# Antibody recognition of a YbjQ family protein

The target is a YbjQ family protein from a Tissierellia bacterium, possibly a single domain of it. The binder is an antibody Fv, numbered sequentially along each chain.

Target sequence: MYLTKNPYDPKTHKSLGVIVETVIISSSFRADFDVFLKSFTQNTLREYEKMLEEAYPEVVARARAKAHYLGAEGIFNVSVGFETMYPGVVLIHFSGDAVGSL

Starting Fv: VH: QVQLQESGPGLVKPSETLSLTCTVSGGSMSLISLVFGWIRQPPGKGLEWIGSINTSGGTSYNPSLKSRVTISVDTSKNQFSLKMNSMTAADTAVYYCARPLSVEVPLPPPVTIEFLEYWGQGTLVTVSS VL: QSALTQPPSVSGAPGQRVAISCTGSSAIISATNTVHWYQQLPRTAPKLLIYGKNYRPSGVPDRFSGSQSGTSASLVITGLQPEDEADYFCQSFDQSLGALVFGTGTKVTVL

The predicted pose of the binder on its target:
């Protein structure tokens, strides 16, 4: 499955649908926001980094499986990002166009 | 790379409870939408889904086994487990833990696509007196 | 799991084509509810072979292909090799129960 941030050529390809996938990270650490900021450590940062490193491949795998179901050859106009929803809770999002030949 | 490893006793007496644990490595159970499952295979026979659990503790069970099966998750240990009560000789099988990939396609009605991307090695459980 | 039915065995000589059918009710296999395929080599865990209509994970040879029409799916092996001797399972997802459903399994024998 081909993935790109670039647009597709509508003369040779068509959209088979918009792909949207999300993954939510929930830390097992329970911290009030103020307590979390005051207790900031390198171990806490490394745990978040590991969770993000695992979340991006998962959201991409989900997007790829959905694009394959739609019969797509690739996903174009790809956007990947994250949002902090609440301390210890991060949302990872993927969007793009599932694309096939005309 | 995600790896799954089953652990537990290989021998269980009739009427007793099976207890198995699956340890997940190469991945974190902090992702809310992850699903994990237990599958079994009697020697020389086919595959049977036992049940699944998500990282929030939500469970789904095979209706034929539901009355005697409990699946639980401990995300802090990267583990999920299976308990199966009232074991009989018919429950002798290789038990696998697995991690599906699951997505929902927004059709009317919505369609779930789920398949087993990662499998453990399996552990043979024999029910014998 | 009598919900997805496969032939118990199929056989072929090296280089030949074999096909494995998978059939079930419209509740568990349909145009929108497709099947996935697993290969189980002797004394090993099953391995994902085909998912969706006809998508091969990395490392699966292109001699393996899947197709589906209505409530029937097929796994095809072209150019059969001795290492293809294994058990093969189809699997679907029962949308109403939220349950994985496996086929009865097919043993492929290479003559």
């Amino acid at each position: 499955m081909y993935l790109t941030k670039n647009p597709y050529d509508p003369k040779t390809h068509k959209s088979l649908g918009v792909i949207v996938e999300t993954v939510i990270i929930s830390s097992s650490f329970r911290a009030d926001f103020d307590v979390f900021l005051k207790s900031f450590t390198q171990n806490t940062l490394r745990e978040y980094e590991k969770m993000l490193e695992e979340a991006y491949p998962e959201v991409v795998a989900r997007a790829r499986a959905k694009a394959h179901y739609l019969g797509a050859e690739g996903i174009f106009n790809v956007s990947v990002g994250f949002e902090t929803m609440y301390p210890g809770v991060v949302l990872i999002h993927f969007s793009g166009d599932a694309v096939g030949s005309l | 790379q995600v790896q799954l490893q089953e652990s537990g006793p290989g021998l269980v007496k009739p009427s007793e409870t099976l207890s198995l644990t699956c340890t997940v490595s190469g991945g974190s159970m902090s992702l809310i939408s992850l699903v994990f499952g237990w599958i079994r295979q009697p020697p020389g026979k086919g595959l049977e889904w036992i049940g699944s659990i998500n990282t929030s503790g939500g469970t789904s069970y095979n209706p034929s086994l539901k009355s005697r099966v409990t699946i639980s998750v401990d995300t802090s240990k990267n583990q999920f487990s299976l308990k199966m009560n009232s074991m009989t000789a018919a429950d002798t099988a290789v038990y696998y833990c697995a991690r599906p990939l699951s997505v929902e396609v927004p059709l009317p009605p919505p369609v779930t696509i789920e398949f087993l991307e990662y499998w453990g090695q399996g552990t043979l459980v024999t029910v014998s007196s | 799991q009598s919900a997805l039915t496969q032939p118990p065995s199929v056989s072929g000589a090296p280089g030949q084509r074999v096909a494995i059918s998978c059939t079930g009710s419209s509740a568990i296999i349909s145009a929108t509810n497709t099947v996935h395929w697993y290969q189980q080599l002797p004394r090993t865990a099953p391995k994902l072979l085909i998912y969706g209509k006809n998508y091969r994970p990395s490392g699966v040879p292109d001699r393996f292909s899947g197709s589906q029409s209505g409530t029937s799916a097929s796994l095809v092996i072209t150019g059969l090799q001795p290492e293809d001797e294994a058990d093969y399972f189809c699997q679907s997802f029962d949308q109403s129960l939220g349950a994985l459903v496996f086929g009865t399994g097919t043993k492929v024998t290479v003559l």

The site comprises a helical face running from target M51 to L70, a strand carrying E21 to I25, and loop residues M1 and S26. Initially, heavy-chain CDR-H1 pairs with the strand, CDR-H3 lies along the helical face, and the light chain meets target H68 and Y69.

All structures and effects described here come from computational prediction of the interface, and none is measured. Each mutant is built on and compared with the template, the best design up to that point.

## CDR-H1 and the loops around target K66 and Y69

Heavy-chain G26H produces no predicted shift in binding. The CDR-H1 glycine only grazes target E54, and histidine makes no lasting contact, so there seems little to lose here. The template is unchanged.

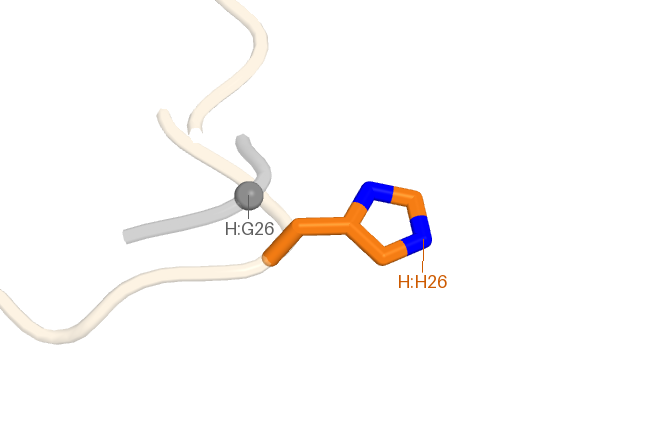
Heavy-chain G26H, with the old side chain gray and the new one orange; target residues, blue in the close-ups, are too distant to appear here. The close-ups each come from a single predicted structure, whose polar contacts are dashed; the description keeps to bonds found in a majority of the models.

Light-chain T32R probably brings a gain in affinity, according to the model, and joins the template. Threonine and arginine both hydrogen-bond to target Y69 through their backbone, at this CDR-L1 position. Elsewhere, heavy-chain S28 gains a hydrogen bond to target E54, while heavy-chain F115 stops packing against target A65. The contacts reveal no direct role for the new positive charge.

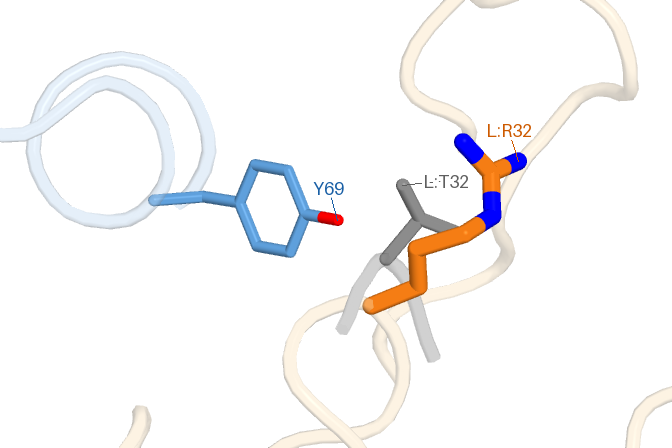
Light-chain T32R beside target Y69.

Once heavy-chain E104T is made, the predicted interaction is strengthened, and this mutation is also kept. In this comparison both residues merely brush target K66 from CDR-H3, and the new bond from heavy-chain S28 to target E54 disappears. Glutamate might seem the natural neighbor for a lysine, but it forms no salt bridge here. The contacts leave the gain unexplained.

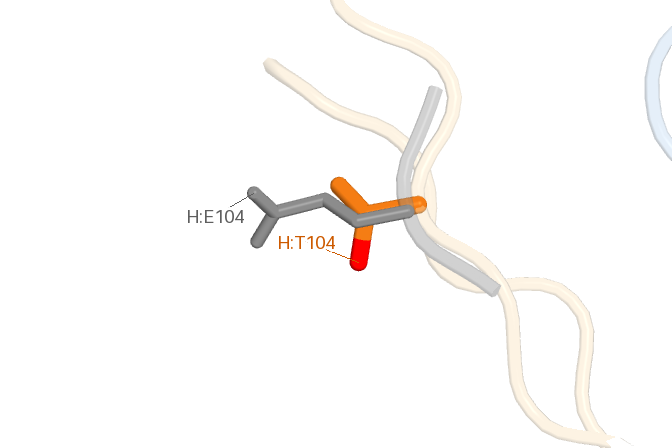
Heavy-chain E104T, with no target residue near enough to draw.

## The light-chain edge of the site

Incorporating light-chain K53R is expected to reduce affinity, and it is set aside. The CDR-L2 lysine has no steady partner, whereas arginine skims target H68, Y69, L70 and G71. Light-chain Y55 gains a backbone hydrogen bond to target H68 but loses its packing and hydrogen bond with target M1. Heavy-chain S30 also loses a bond to the backbone of target S26. The bulkier guanidinium group may unsettle its neighbors without securing a partner itself.

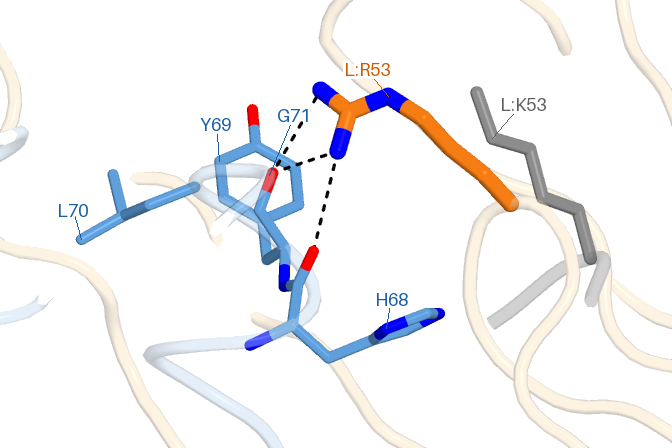
Light-chain K53R with target H68, Y69, L70 and G71.

The model suggests that light-chain S30G does not affect recognition, and the template stands. Neither serine nor glycine holds a contact from this CDR-L1 position, so the hydroxyl appears dispensable.

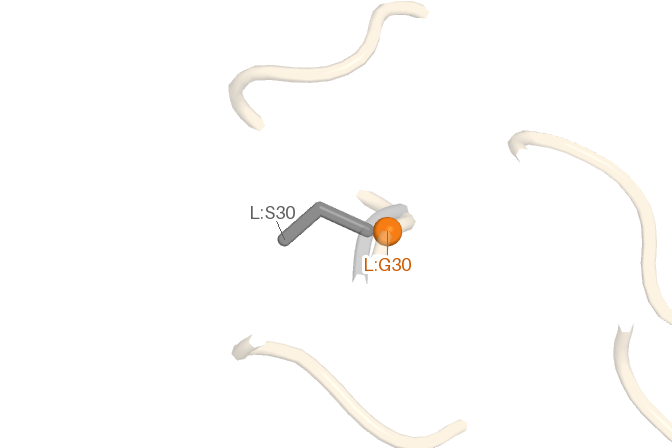
Light-chain S30G, with no target residue within drawing range.

## The strand-side surface and the light-chain loops

Combining heavy-chain L31I with light-chain R32F and N54L gives a steep decline in predicted binding, and none is adopted. In the template, the leucine packs against target V23, I25, A55 and E58, the arginine backbone bonds to target Y69, and the asparagine bonds to target H68. The mutant cannot be placed reliably on the target, so its contacts are unknown. Replacing two polar side chains with hydrophobic ones may be costly, particularly as leucine cannot reproduce the asparagine's side-chain hydrogen bonding, but the three effects cannot be separated.

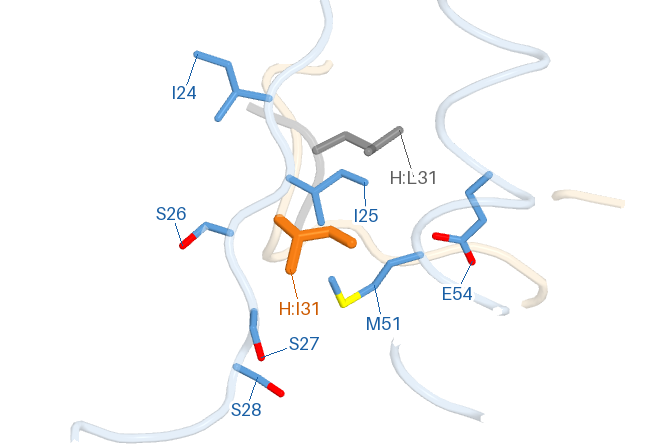
Heavy-chain L31I, overlaid on the earlier design's pose, with target I24 to S28, M51 and E54.

Heavy-chain S30T probably makes no real difference to modelled affinity and is not retained. Serine makes two hydrogen bonds to the backbone of target S26, while the branched threonine only brushes target I24 and I25. Those bonds therefore seem expendable in this setting.

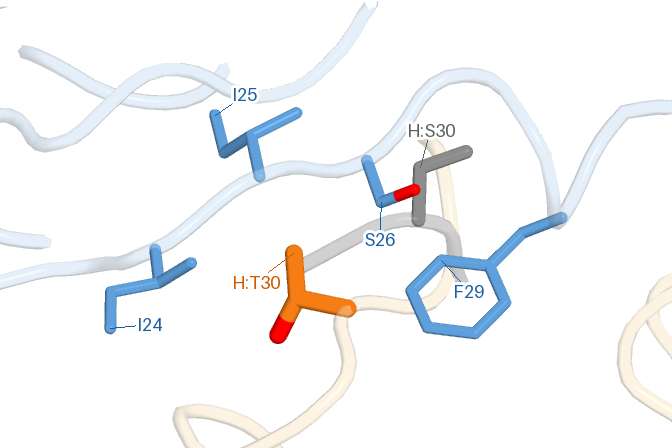
Heavy-chain S30T near target I24, I25, S26 and F29.

With heavy-chain L31I and P106E and light-chain S30G in place, the predicted interaction is strengthened, and all three enter the template. Isoleucine keeps leucine's packing on target V23 and A55, exchanging I25 and E58 for E54. In CDR-H3, the proline had grazed target K66, while the glutamate has no steady contact. The light-chain position remains unengaged.

Nearby, heavy-chain S28 regains its bond to target E54, and heavy-chain V105 packs against target K66. Heavy-chain S30 loses one bond to target S26 but packs against target M51. Removing a proline may let CDR-H3 settle differently, although no single mutation can be credited. The result also shows that isoleucine at heavy-chain position 31 is compatible with a well-defined complex.

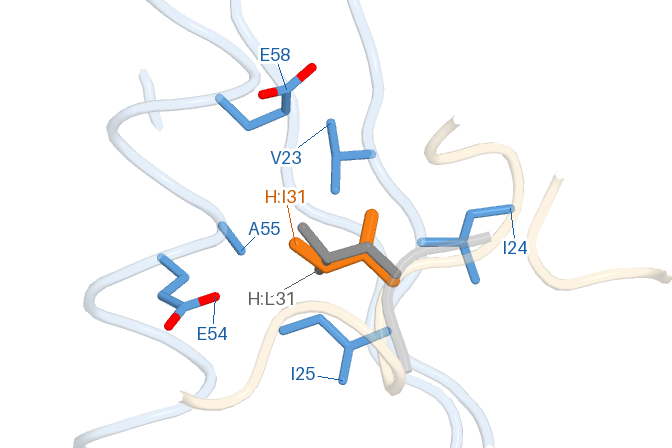
Heavy-chain L31I among target V23, I24, I25, E54, A55 and E58.

## Light-chain contacts around target A65 and H68

Light-chain Y51S is predicted to reduce affinity, so tyrosine stays. This framework residue packs against target A65, whereas serine offers a backbone hydrogen bond to target H68 instead. Three other light-chain contacts vanish: the backbone bonds from R32 to target Y69 and from G52 to target H68, and the packing of T34 on target Y69. The aromatic ring probably fills the space over the small alanine and helps seat the surrounding loops.

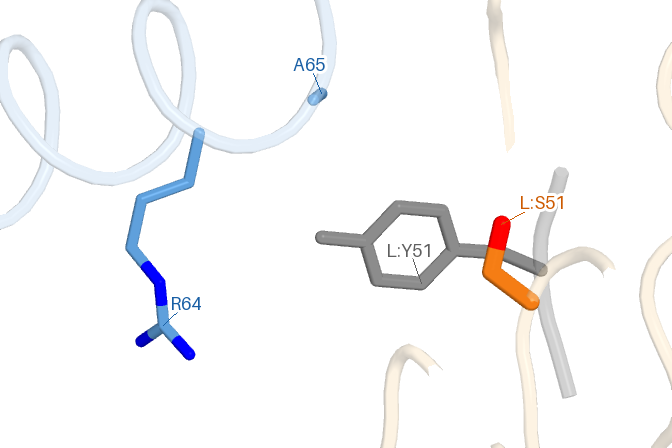
Light-chain Y51S facing target R64 and A65.

Light-chain N54S leaves modelled recognition unaffected, and the template keeps asparagine. Both residues hydrogen-bond to target H68, which suggests that either small polar side chain can serve the imidazole from this CDR-L2 position.

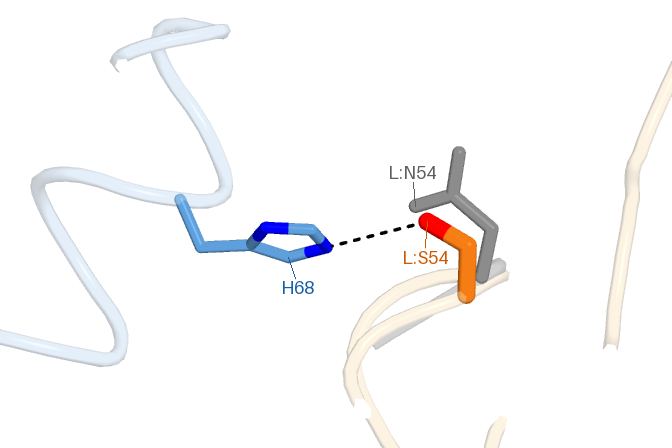
Light-chain N54S beside target H68.

## Heavy-chain contacts around target M51 and E54

Introducing heavy-chain G26Y, T104I and L107G yields no predicted shift in binding, and none is carried forward. Where glycine grazed target E54, tyrosine packs against target K50 and M51. Position 104 gives up its backbone bond to target K66 for a glancing contact, and position 107 loses its slight contact with target Y69.

Heavy-chain V2 and S25 now engage target E54, but heavy-chain G27 loses its backbone bond to that residue. Packing is also lost between heavy-chain I32 and target S26, and between heavy-chain V105 and target K66. Gains and losses plausibly cancel.

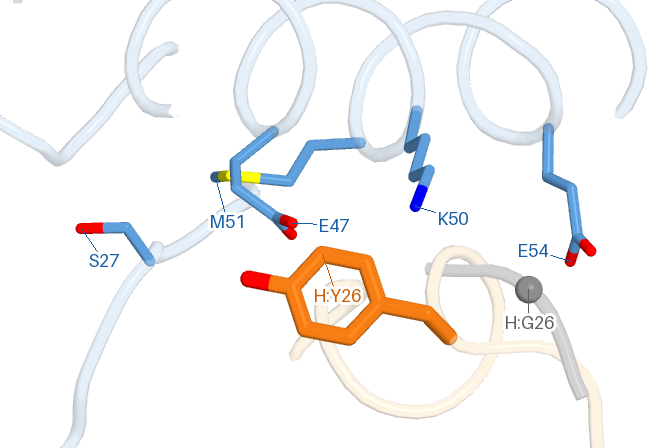
Heavy-chain G26Y with target S27, E47, K50, M51 and E54.

Heavy-chain G27A, I31T and F115L together are expected to cause a large loss of affinity and are discarded. The glycine's backbone bond to target E54 dwindles to a light touch with alanine. Threonine gives up isoleucine's packing on target V23, E54 and A55, making only loose contacts around target I24 to S26, F29 and E54. Leucine loses the phenylalanine's marginal contact with target A65.

Heavy-chain S28 loses a bond to target E54, heavy-chain S30 its packing on target M51, and light-chain R32 its bond to target Y69. New packing by heavy-chain L107 on target Y69 and light-chain Y51 on target H68 does not compensate. A smaller, polar residue on a largely hydrophobic patch is one plausible cause, and restricting the glycine's backbone is another. Neither is tested alone.

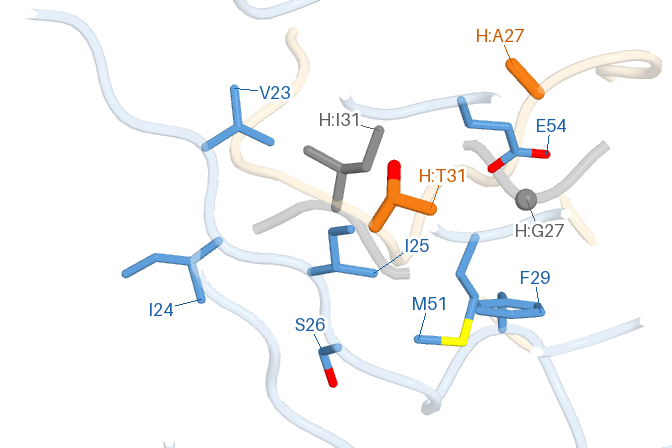
Heavy-chain I31T and G27A with target V23 to S26, F29, M51 and E54.

Once the reversion heavy-chain I31L is made, the predicted interaction is preserved, and the template keeps isoleucine. Both isomers pack against target V23, E54 and A55, so hydrophobic bulk appears to matter more than branching. Since light-chain S30G was also neutral alone, the earlier joint gain may owe most to heavy-chain P106E or to the combination.

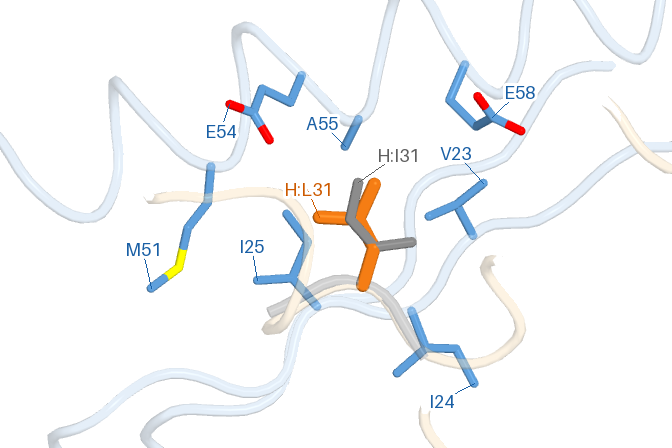
Heavy-chain I31L among target V23 to I25, M51, E54, A55 and E58.

Incorporating heavy-chain S30N is not expected to alter affinity, and serine remains. Asparagine preserves the backbone pairing with target S26 and the packing on target M51, and adds another bond to the S26 backbone. As with threonine, changing the hydrogen bonding here has little effect.

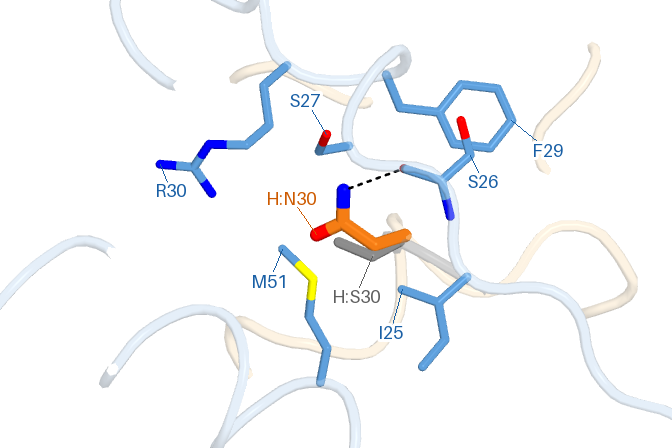
Heavy-chain S30N near target I25, S26, S27, F29, R30 and M51.

## The resulting interface

The best design carries heavy-chain L31I, E104T and P106E with light-chain S30G and T32R. Its interface is confidently modelled, and its predicted binding is far better than that of the starting Fv.

Best design: VH: QVQLQESGPGLVKPSETLSLTCTVSGGSMSIISLVFGWIRQPPGKGLEWIGSINTSGGTSYNPSLKSRVTISVDTSKNQFSLKMNSMTAADTAVYYCARPLSVTVELPPPVTIEFLEYWGQGTLVTVSS VL: QSALTQPPSVSGAPGQRVAISCTGSSAIIGARNTVHWYQQLPRTAPKLLIYGKNYRPSGVPDRFSGSQSGTSASLVITGLQPEDEADYFCQSFDQSLGALVFGTGTKVTVL

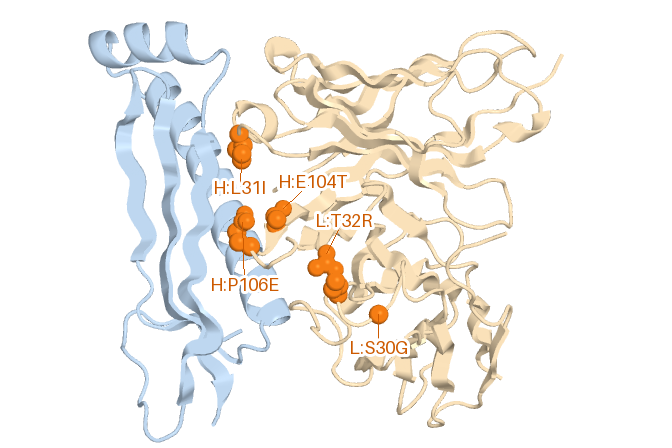
The whole complex, with the target pale blue, the binder pale orange and side chains that differ from the start as orange spheres.

On the strand side, the predictions favor leucine or isoleucine at heavy-chain position 31, against target V23 and A55. This sits within a CDR-H1 whose backbone pairs with target I24 and S26, and whose G27 and S28 bond to target E54. Along the helical face, heavy-chain R99 forms salt bridges with target E54 and E58, and aliphatic CDR-H3 residues cover target A61, R62, K66 and Y69, although these contacts are not probed individually. Threonine is preferred to glutamate at heavy-chain position 104.

In the light chain, the predictions favor arginine over threonine at position 32, tyrosine at 51 over target A65, and a small hydrogen-bonding residue at 54 for target H68, with Y55 resting against target M1. They disfavor serine at light-chain 51 and arginine at 53. Less certainly, because the evidence comes from combined mutations, they warn against hydrophobic replacements at light-chain 32 and 54, and against pairing a polar heavy-chain 31 with the loss of heavy-chain G27 and F115.